Side-chain replacements in a minibinder against serine O-acetyltransferase

An isoleucine at the start of a helix stood out on the target, serine O-acetyltransferase from Lactobacillus. A 79-residue minibinder gathered side chains around it and laid its first two helices across the neighbouring nonpolar surface, which was bordered by basic residues.

Target sequence: MATEEKYGTNLTFYAYIKDGISRYLLMLRIRELCQYRLNNDTAGIKKLALRLLNHFLRKRIIKLGIKLGFDISINSVVPGIRIDHYGFLAINEKASVGMNCHIYGDVTIGIQNSKDKKGPKLGDNVTIGAGARILGPIRVASNTIIGANAVVIKDVDIEGSIVAGVPAKVIEKNMEK

Starting binder sequence: SEEEAQRTLLEAVEVFESVAEETDDEEIKEELDFGKMFLLIAIAFGEGENLEEKVDEILKDNPELKEAFRKVIDVVFGQ

The two are predicted to dock like this:
């Protein structure tokens, strides 16, 4: 919802988006809308159009993703995400990233083991420094700042924490109350 | 008919893909892919106003695609 408002609801705007990251995110949002509609109440030619659109958007998302270095699953990122740079960014389907998170690039958010049933669950307003790896069935509280190159493999329970290092540890609790 | 409309849409998509296969220019392929996705968005989400004008603007250099797109619009909206 927030990303849809941020990028506008005018689908014709798609034709004029030249920024690759914005175009990628818009295609993710449209595909999420397609899946939502297909799962709920759609019939006839609209259903066929949604299925075809979903199919072709998936192909375009993959193609543009290879070019940008992005591998982001639909429904893993709540709208409002901010991504500053192209470059490696992987967000697994089992992960969830809350509202208004900010990713600086070269980031992995995913499962640690192929048998994991859950991935990382990040709250709202999390800042993710360049090169960070957030792995496993862990929770990261809202307003956390994850330092560059941090490897977060344990829960971060306190909102506003600053974590850094390999493995990441809380180095400062955010003093804003 | 509903079945006729769906068959017409599938035929139009096939035309888009066939024309895209005939070129090696990646920019042209992207424009064709956009035209295809725009058609599908218009049908899926009910944004059909000015579709004829948009078809003329986007596909003016591609008469085969323009005709395919117009046929789908006529079956779905024009009757």
């Amino acid at each position: 919802m927030a990303t849809e408002e941020k990028y506008g609801t005018n689908l014709t705007f798609y034709a004029y988006i030249k920024d690759g990251i914005s175009r990628y995110l818009l295609m993710l949002r449209i595909r999420e809308l397609c899946q939502y509609r297909l799962n709920n109440d759609t019939a006839g030619i609209k259903k066929l159009a949604l299925r075809l659109l979903n199919h072709f958007l998936r192909k375009r998302i993959i193609k543009l993703g290879i070019k940008l270095g992005f591998d982001i699953s639909i429904n893993s990122v709540v709208p409002g995400i901010r991504i500053d740079h192209y470059g490696f960014l992987a967000i697994n389907e089992k992960a969830s990233v809350g509202m208004n998170c900010h990713i600086y690039g070269d980031v992995t958010i995913g499962i640690q083991n192929s048998k994991d049933k859950k991935g990382p669950k990040l709250g709202d307003n999390v800042t993710i420094g360049a090169g960070a790896r957030i792995l496993g069935p862990i929770r990261v509280a809202s307003n956390t700042i994850i330092g560059a190159n941090a490897v977060v493999i344990k829960d971060v329970d306190i909102e506003g924490s600053i974590v850094a290092g390999v493995p990441a540890k809380v180095i400062e609790k955010n003093m804003e109350k | 008919s509903e079945e006729e409309a769906q068959r017409t849409l599938l035929e139009a998509v096939e035309v888009f893909e066939s024309v895209a296969e005939e070129t090696d220019d990646e920019e042209i392929k992207e424009e064709l892919d956009f035209g295809k996705m725009f058609l599908l968005i218009a049908i899926a989400f009910g944004e059909g106003e000015n579709l004829e004008e948009k078809v003329d603007e986007i596909l003016k250099d591609n008469p085969e695609l323009k005709e395919a797109f117009r046929k789908v619009i006529d079956v779905v909206f024009g009757q």

All structures and outcomes here were computed rather than measured. Each variant was made from the running best, initially the starting binder, and residues belong to the binder unless marked as the target's.

Relative to the running best, A to M at position 5, K to Q at position 36 and I to M at position 41 strengthened the predicted interaction. M5 rested on target I45, which alanine had only grazed, Q36 stayed against target F56, and M41 exchanged target L11 for I30 while keeping L53. Methionine's flexible reach may have helped, but the binder also shifted, and no replacement was tested alone. All three were carried forward.

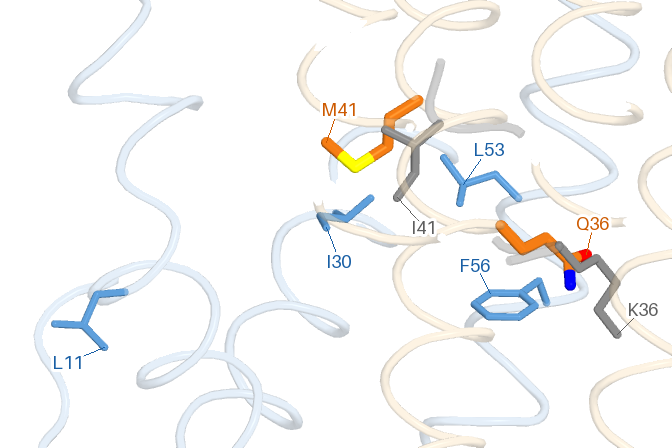
I to M at position 41 and K to Q at position 36, old side chains gray and new orange, with target L11, I30, L53 and F56 in blue. Here and below, any dashes link polar atoms that lie close in one sampled model; some don't hold up in repeat predictions, and the text doesn't count them.

The prediction for A to K at position 44 placed it far below the running best. A44, on the second helix, had nestled against target A49 and L50. The variant could not be placed reliably, suggesting that this snug, nonpolar spot could not accommodate a long, charged side chain.

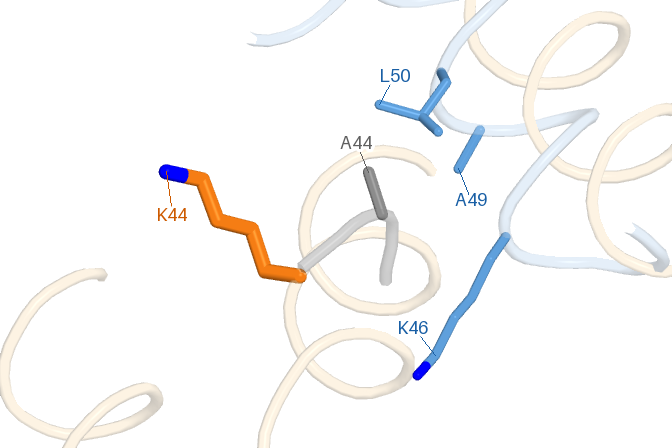
A to K at position 44, overlaid on the earlier pose, with target K46, A49 and L50.

Next came F to L at position 34 with E to Q at position 57, giving a much looser predicted binder. L34 lost the ring's contact with target F13, Q57 brushed target K6, and the binder moved. Lost aromatic packing was a plausible cause, though not an isolated one.

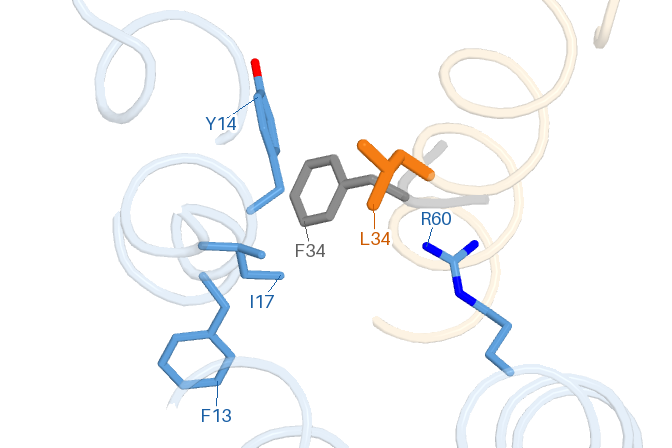
F to L at position 34, with target F13, Y14, I17 and R60.

With F to Y at position 38, the binder was expected to bind more strongly. Neither ring touched the target consistently, so the contacts did not explain the gain. Y38 joined the running best.

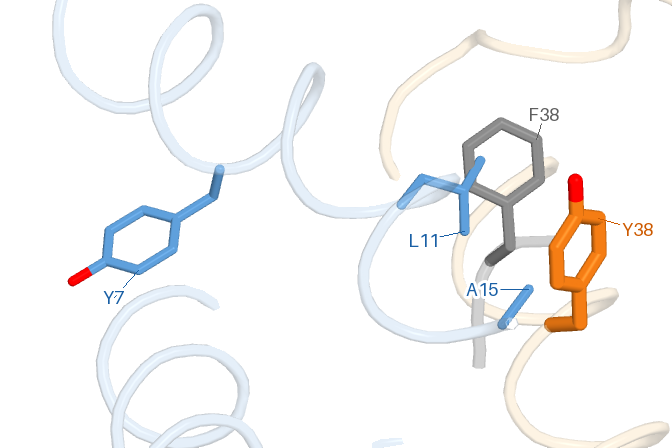
F to Y at position 38, with target Y7, L11 and A15.

A variant built with V to A at position 13, F to Y at position 16 and E to S at position 26 was predicted to be far weaker. V13 had grazed target L52, F16 had lacked a steady partner, and E26 had formed a salt bridge with target K67. No dependable arrangement emerged to show which replacement mattered.

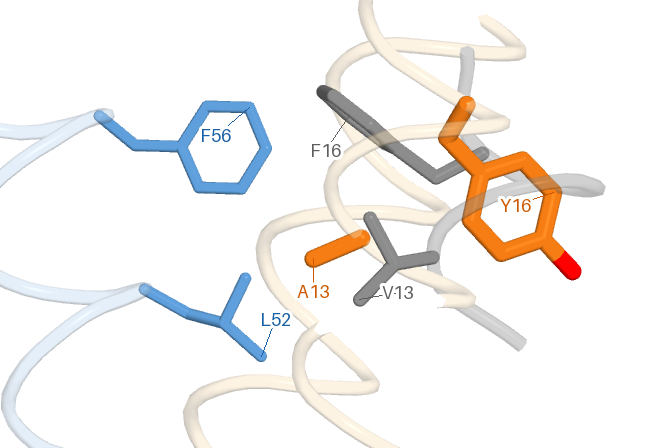
F to Y at position 16 and V to A at position 13, overlaid on the earlier pose, with target L52 and F56.

Compared with the running best, Q to W at position 6, I to M at position 43 and E to T at position 47 greatly weakened the modelled interaction. Q6 had lain against target I45 and L48, and I43 against target I45 and A49, while E47 had no lasting contact. The new complex was uncertain, but tryptophan may have crowded target I45.

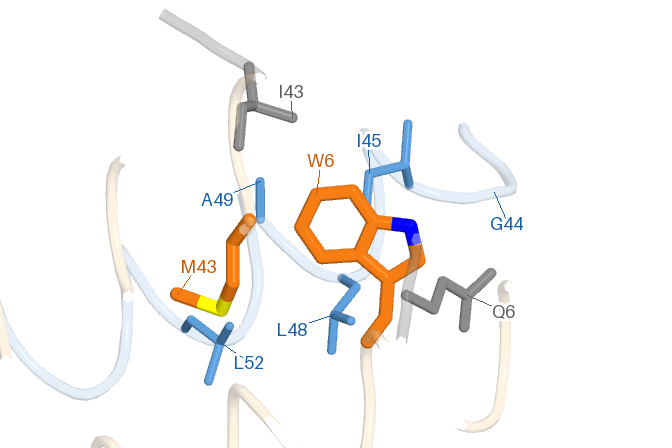
Q to W at position 6 and I to M at position 43, overlaid on the earlier pose, with target I45, L48 and A49.

The calculation put D to P at position 33 with F to M at position 34 below the running best. P33 still touched target R60 but could not form aspartate's salt bridge, and the bridge from E26 to target K67 also vanished. M34 met target Y14 and A15, whereas F34 had skimmed target Y16. Proline, lacking a backbone hydrogen bond donor, may have disturbed the second helix.

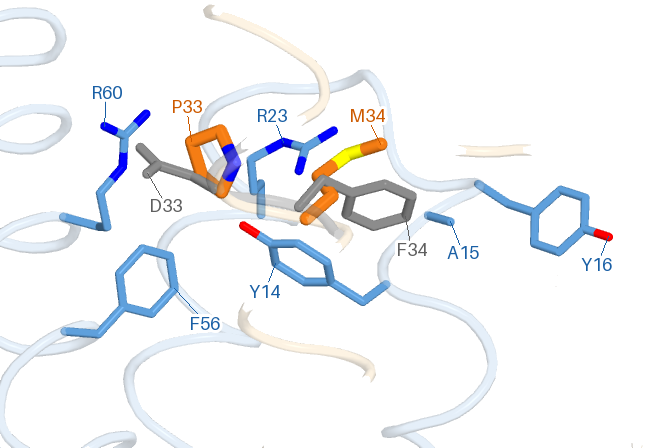
F to M at position 34 and D to P at position 33, with target Y14, A15, Y16 and R60.

Evaluating L to G at position 40 gave a much looser predicted binder. Leucine had pressed against target L52 and L53, whereas glycine, with no side chain, made only glancing contacts. The binder shifted, and E2 lost its hydrogen bond to the backbone of target I45. Leucine's nonpolar bulk apparently helped seat the whole interface.

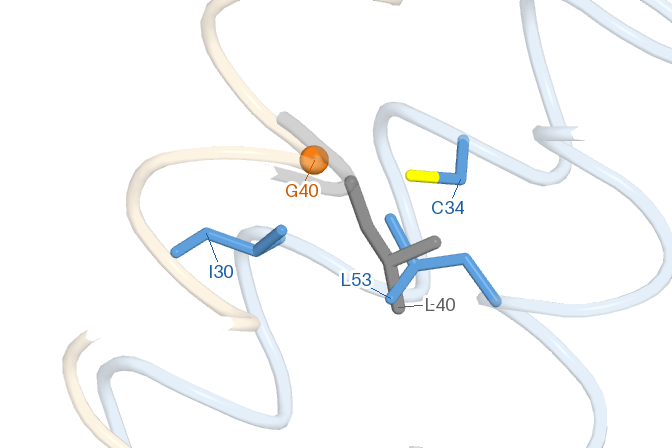
L to G at position 40, the old binder overlaid on the new pose, with target I30, C34 and L53.

Given M to F at position 5 and Q to Y at position 6, the binder was expected to bind far less strongly. Both original residues had touched target I45, and the variant found no convincing placement. Rigid rings may have fitted there less readily than flexible chains.

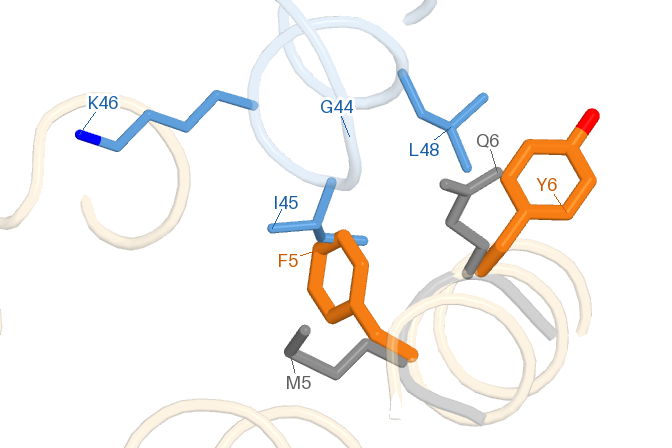
M to F at position 5 and Q to Y at position 6, overlaid on the earlier pose, with target I45 and L48.

The variant with I to V at position 43 and G to P at position 48 was the stronger binder in the prediction. The smaller V43 kept isoleucine's contacts with target I45 and A49, while loop position 48 had no steady contact before or after. A neater fit or a stiffer loop could have been responsible. Both replacements were kept.

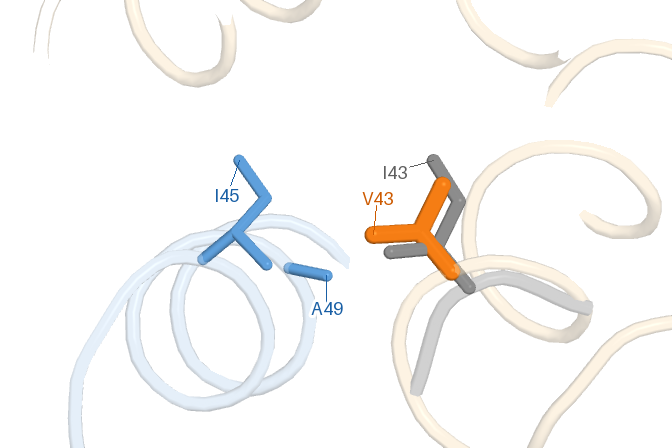
I to V at position 43, with target I45 and A49.

Against this running best, D to N at position 33 with K to R at position 54 left the predicted interaction about the same. N33 stayed on target F56 and R60 without the salt bridge, suggesting that the charge was dispensable. Position 54 traded faint contacts with target N10, L11 and T12 for one with Y14. Neither replacement was kept.

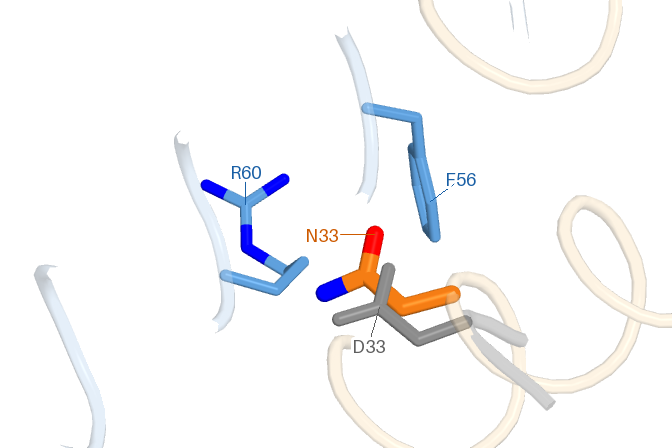
D to N at position 33, with target F56 and R60.

Modelling placed L to E at position 10 with L to E at position 40 far below the running best. Both leucines had covered target L52, with L40 also reaching target L53. No reliable complex resulted, probably because burying charges against leucines costs them their water and offers no polar partner.

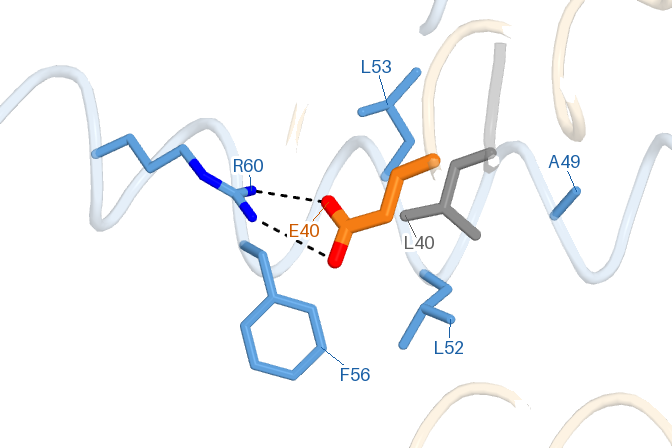
L to E at position 40, with target A49, L52, L53 and F56.

Together, L to W at position 10, V to Y at position 13 and F to W at position 45 gave a binder predicted to be about as tight as the running best. W10 and Y13 lay on target L52. W45 kept target L33, R37 and L50 and added E4, C34 and L53, while binder A44 lost target A49. The extra contact brought no clear benefit, and the variant was set aside.

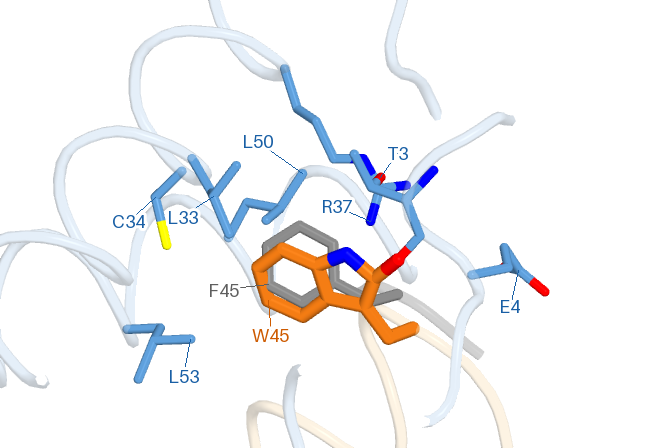
F to W at position 45, with target E4, L33, C34, R37, L50 and L53.

After E to K at position 26 and D to A at position 33, the binder was expected to bind less strongly. K26 lost glutamate's light contacts with target K63 and K67. A33 lost target F56 and the salt bridge to target R60, although E30 gained such a bridge. Making the binder more positive beside this basic patch may have hurt, as may the reduced packing.

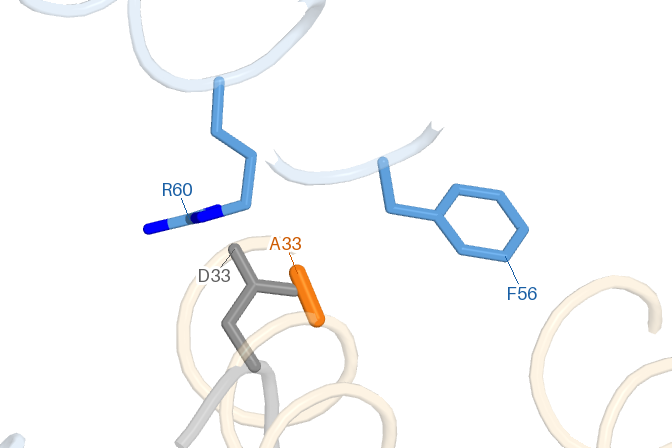
D to A at position 33, with target F56 and R60.

The variant carrying only K to R at position 54 was predicted to be neither clearly stronger nor weaker. Arginine formed a hydrogen bond to target N10, which lysine had merely brushed, but such bonds often just replace bonds to water. The running best retained lysine.

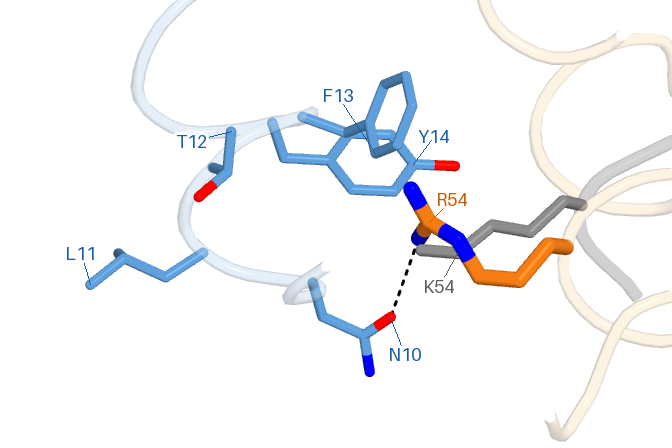
K to R at position 54, with target N10, L11 and T12.

Relative to the running best, Q to M at position 6 with T to V at position 8 made little difference to computed binding. M6 preserved the contacts with target I45 and L48 and added G44, while position 8 still had no steady partner. Position 6 seemed to accept a flexible chain, polar or not. Neither replacement was adopted.

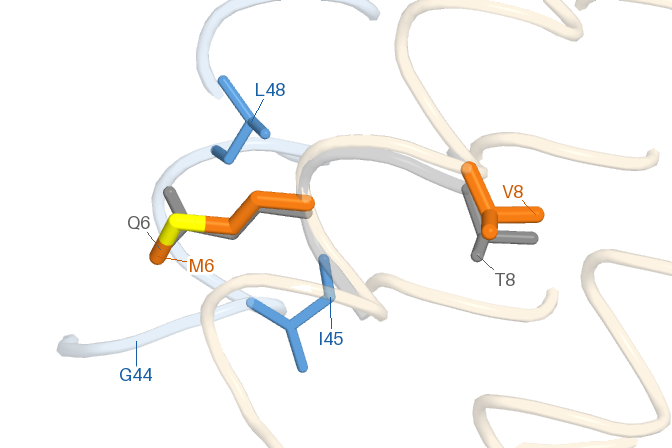
Q to M at position 6 and T to V at position 8, with target G44, I45 and L48.

The prediction for E to H at position 2, M to V at position 5 and L to W at position 10 fell far below the running best. V5 and W10 still met target I45 and L52, respectively. H2, however, lost glutamate's hydrogen bond to the backbone of target I45, and Q6 also slipped off that residue. Since W10 had appeared earlier without net harm, the lost bond was a reasonable suspect, though V5 could have contributed.

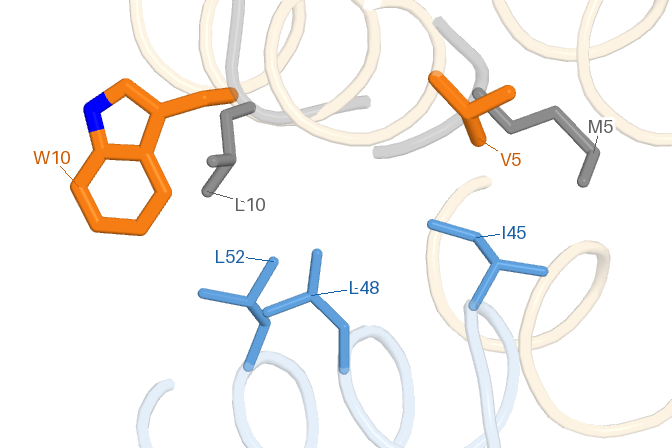
L to W at position 10 and M to V at position 5, with target I45, L48 and L52.

The overall best design carried M5, Q36, Y38, M41, V43 and P48. Its interface was modelled with confidence, and it was predicted to bind far better than the starting binder.

Final binder sequence: SEEEMQRTLLEAVEVFESVAEETDDEEIKEELDFGQMYLLMAVAFGEPENLEEKVDEILKDNPELKEAFRKVIDVVFGQ

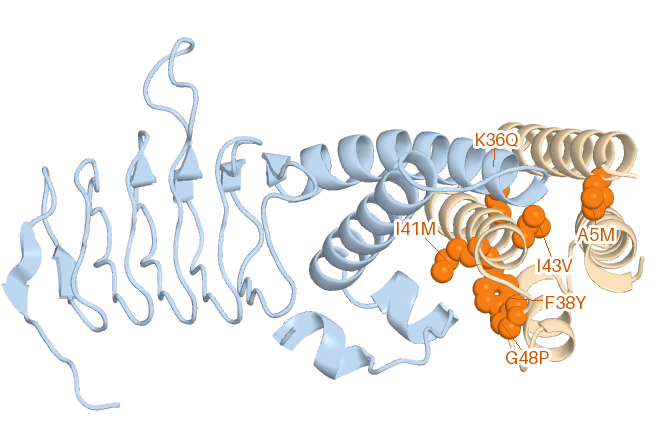
The final complex, with the target pale blue, the binder pale orange and side chains that differ from the start as orange spheres.

The predictions favored a closely fitted, nonpolar centre. L9, L10 and L40 covered target L52, and M37 and M41 reached target I30, with the clearest evidence supporting leucine at position 40. Compact V43 and A44 sat against target A49, while aromatic F34 and F45 met target F13 and L33, respectively. Around target I45, the favored design had flexible chains at positions 5 and 6 and a glutamate at position 2 bonded to the target backbone. Acidic E17, E30 and D33 paired with target arginines, although asparagine also served at position 33. Y38 was favored without any steady contact.

The predictions argued most directly against glycine at position 40 and lysine at position 44. Combined replacements also cast suspicion on charges facing target L52, rings at positions 5 and 6, proline within the second helix, and a more positive surface beside the target's basic patch.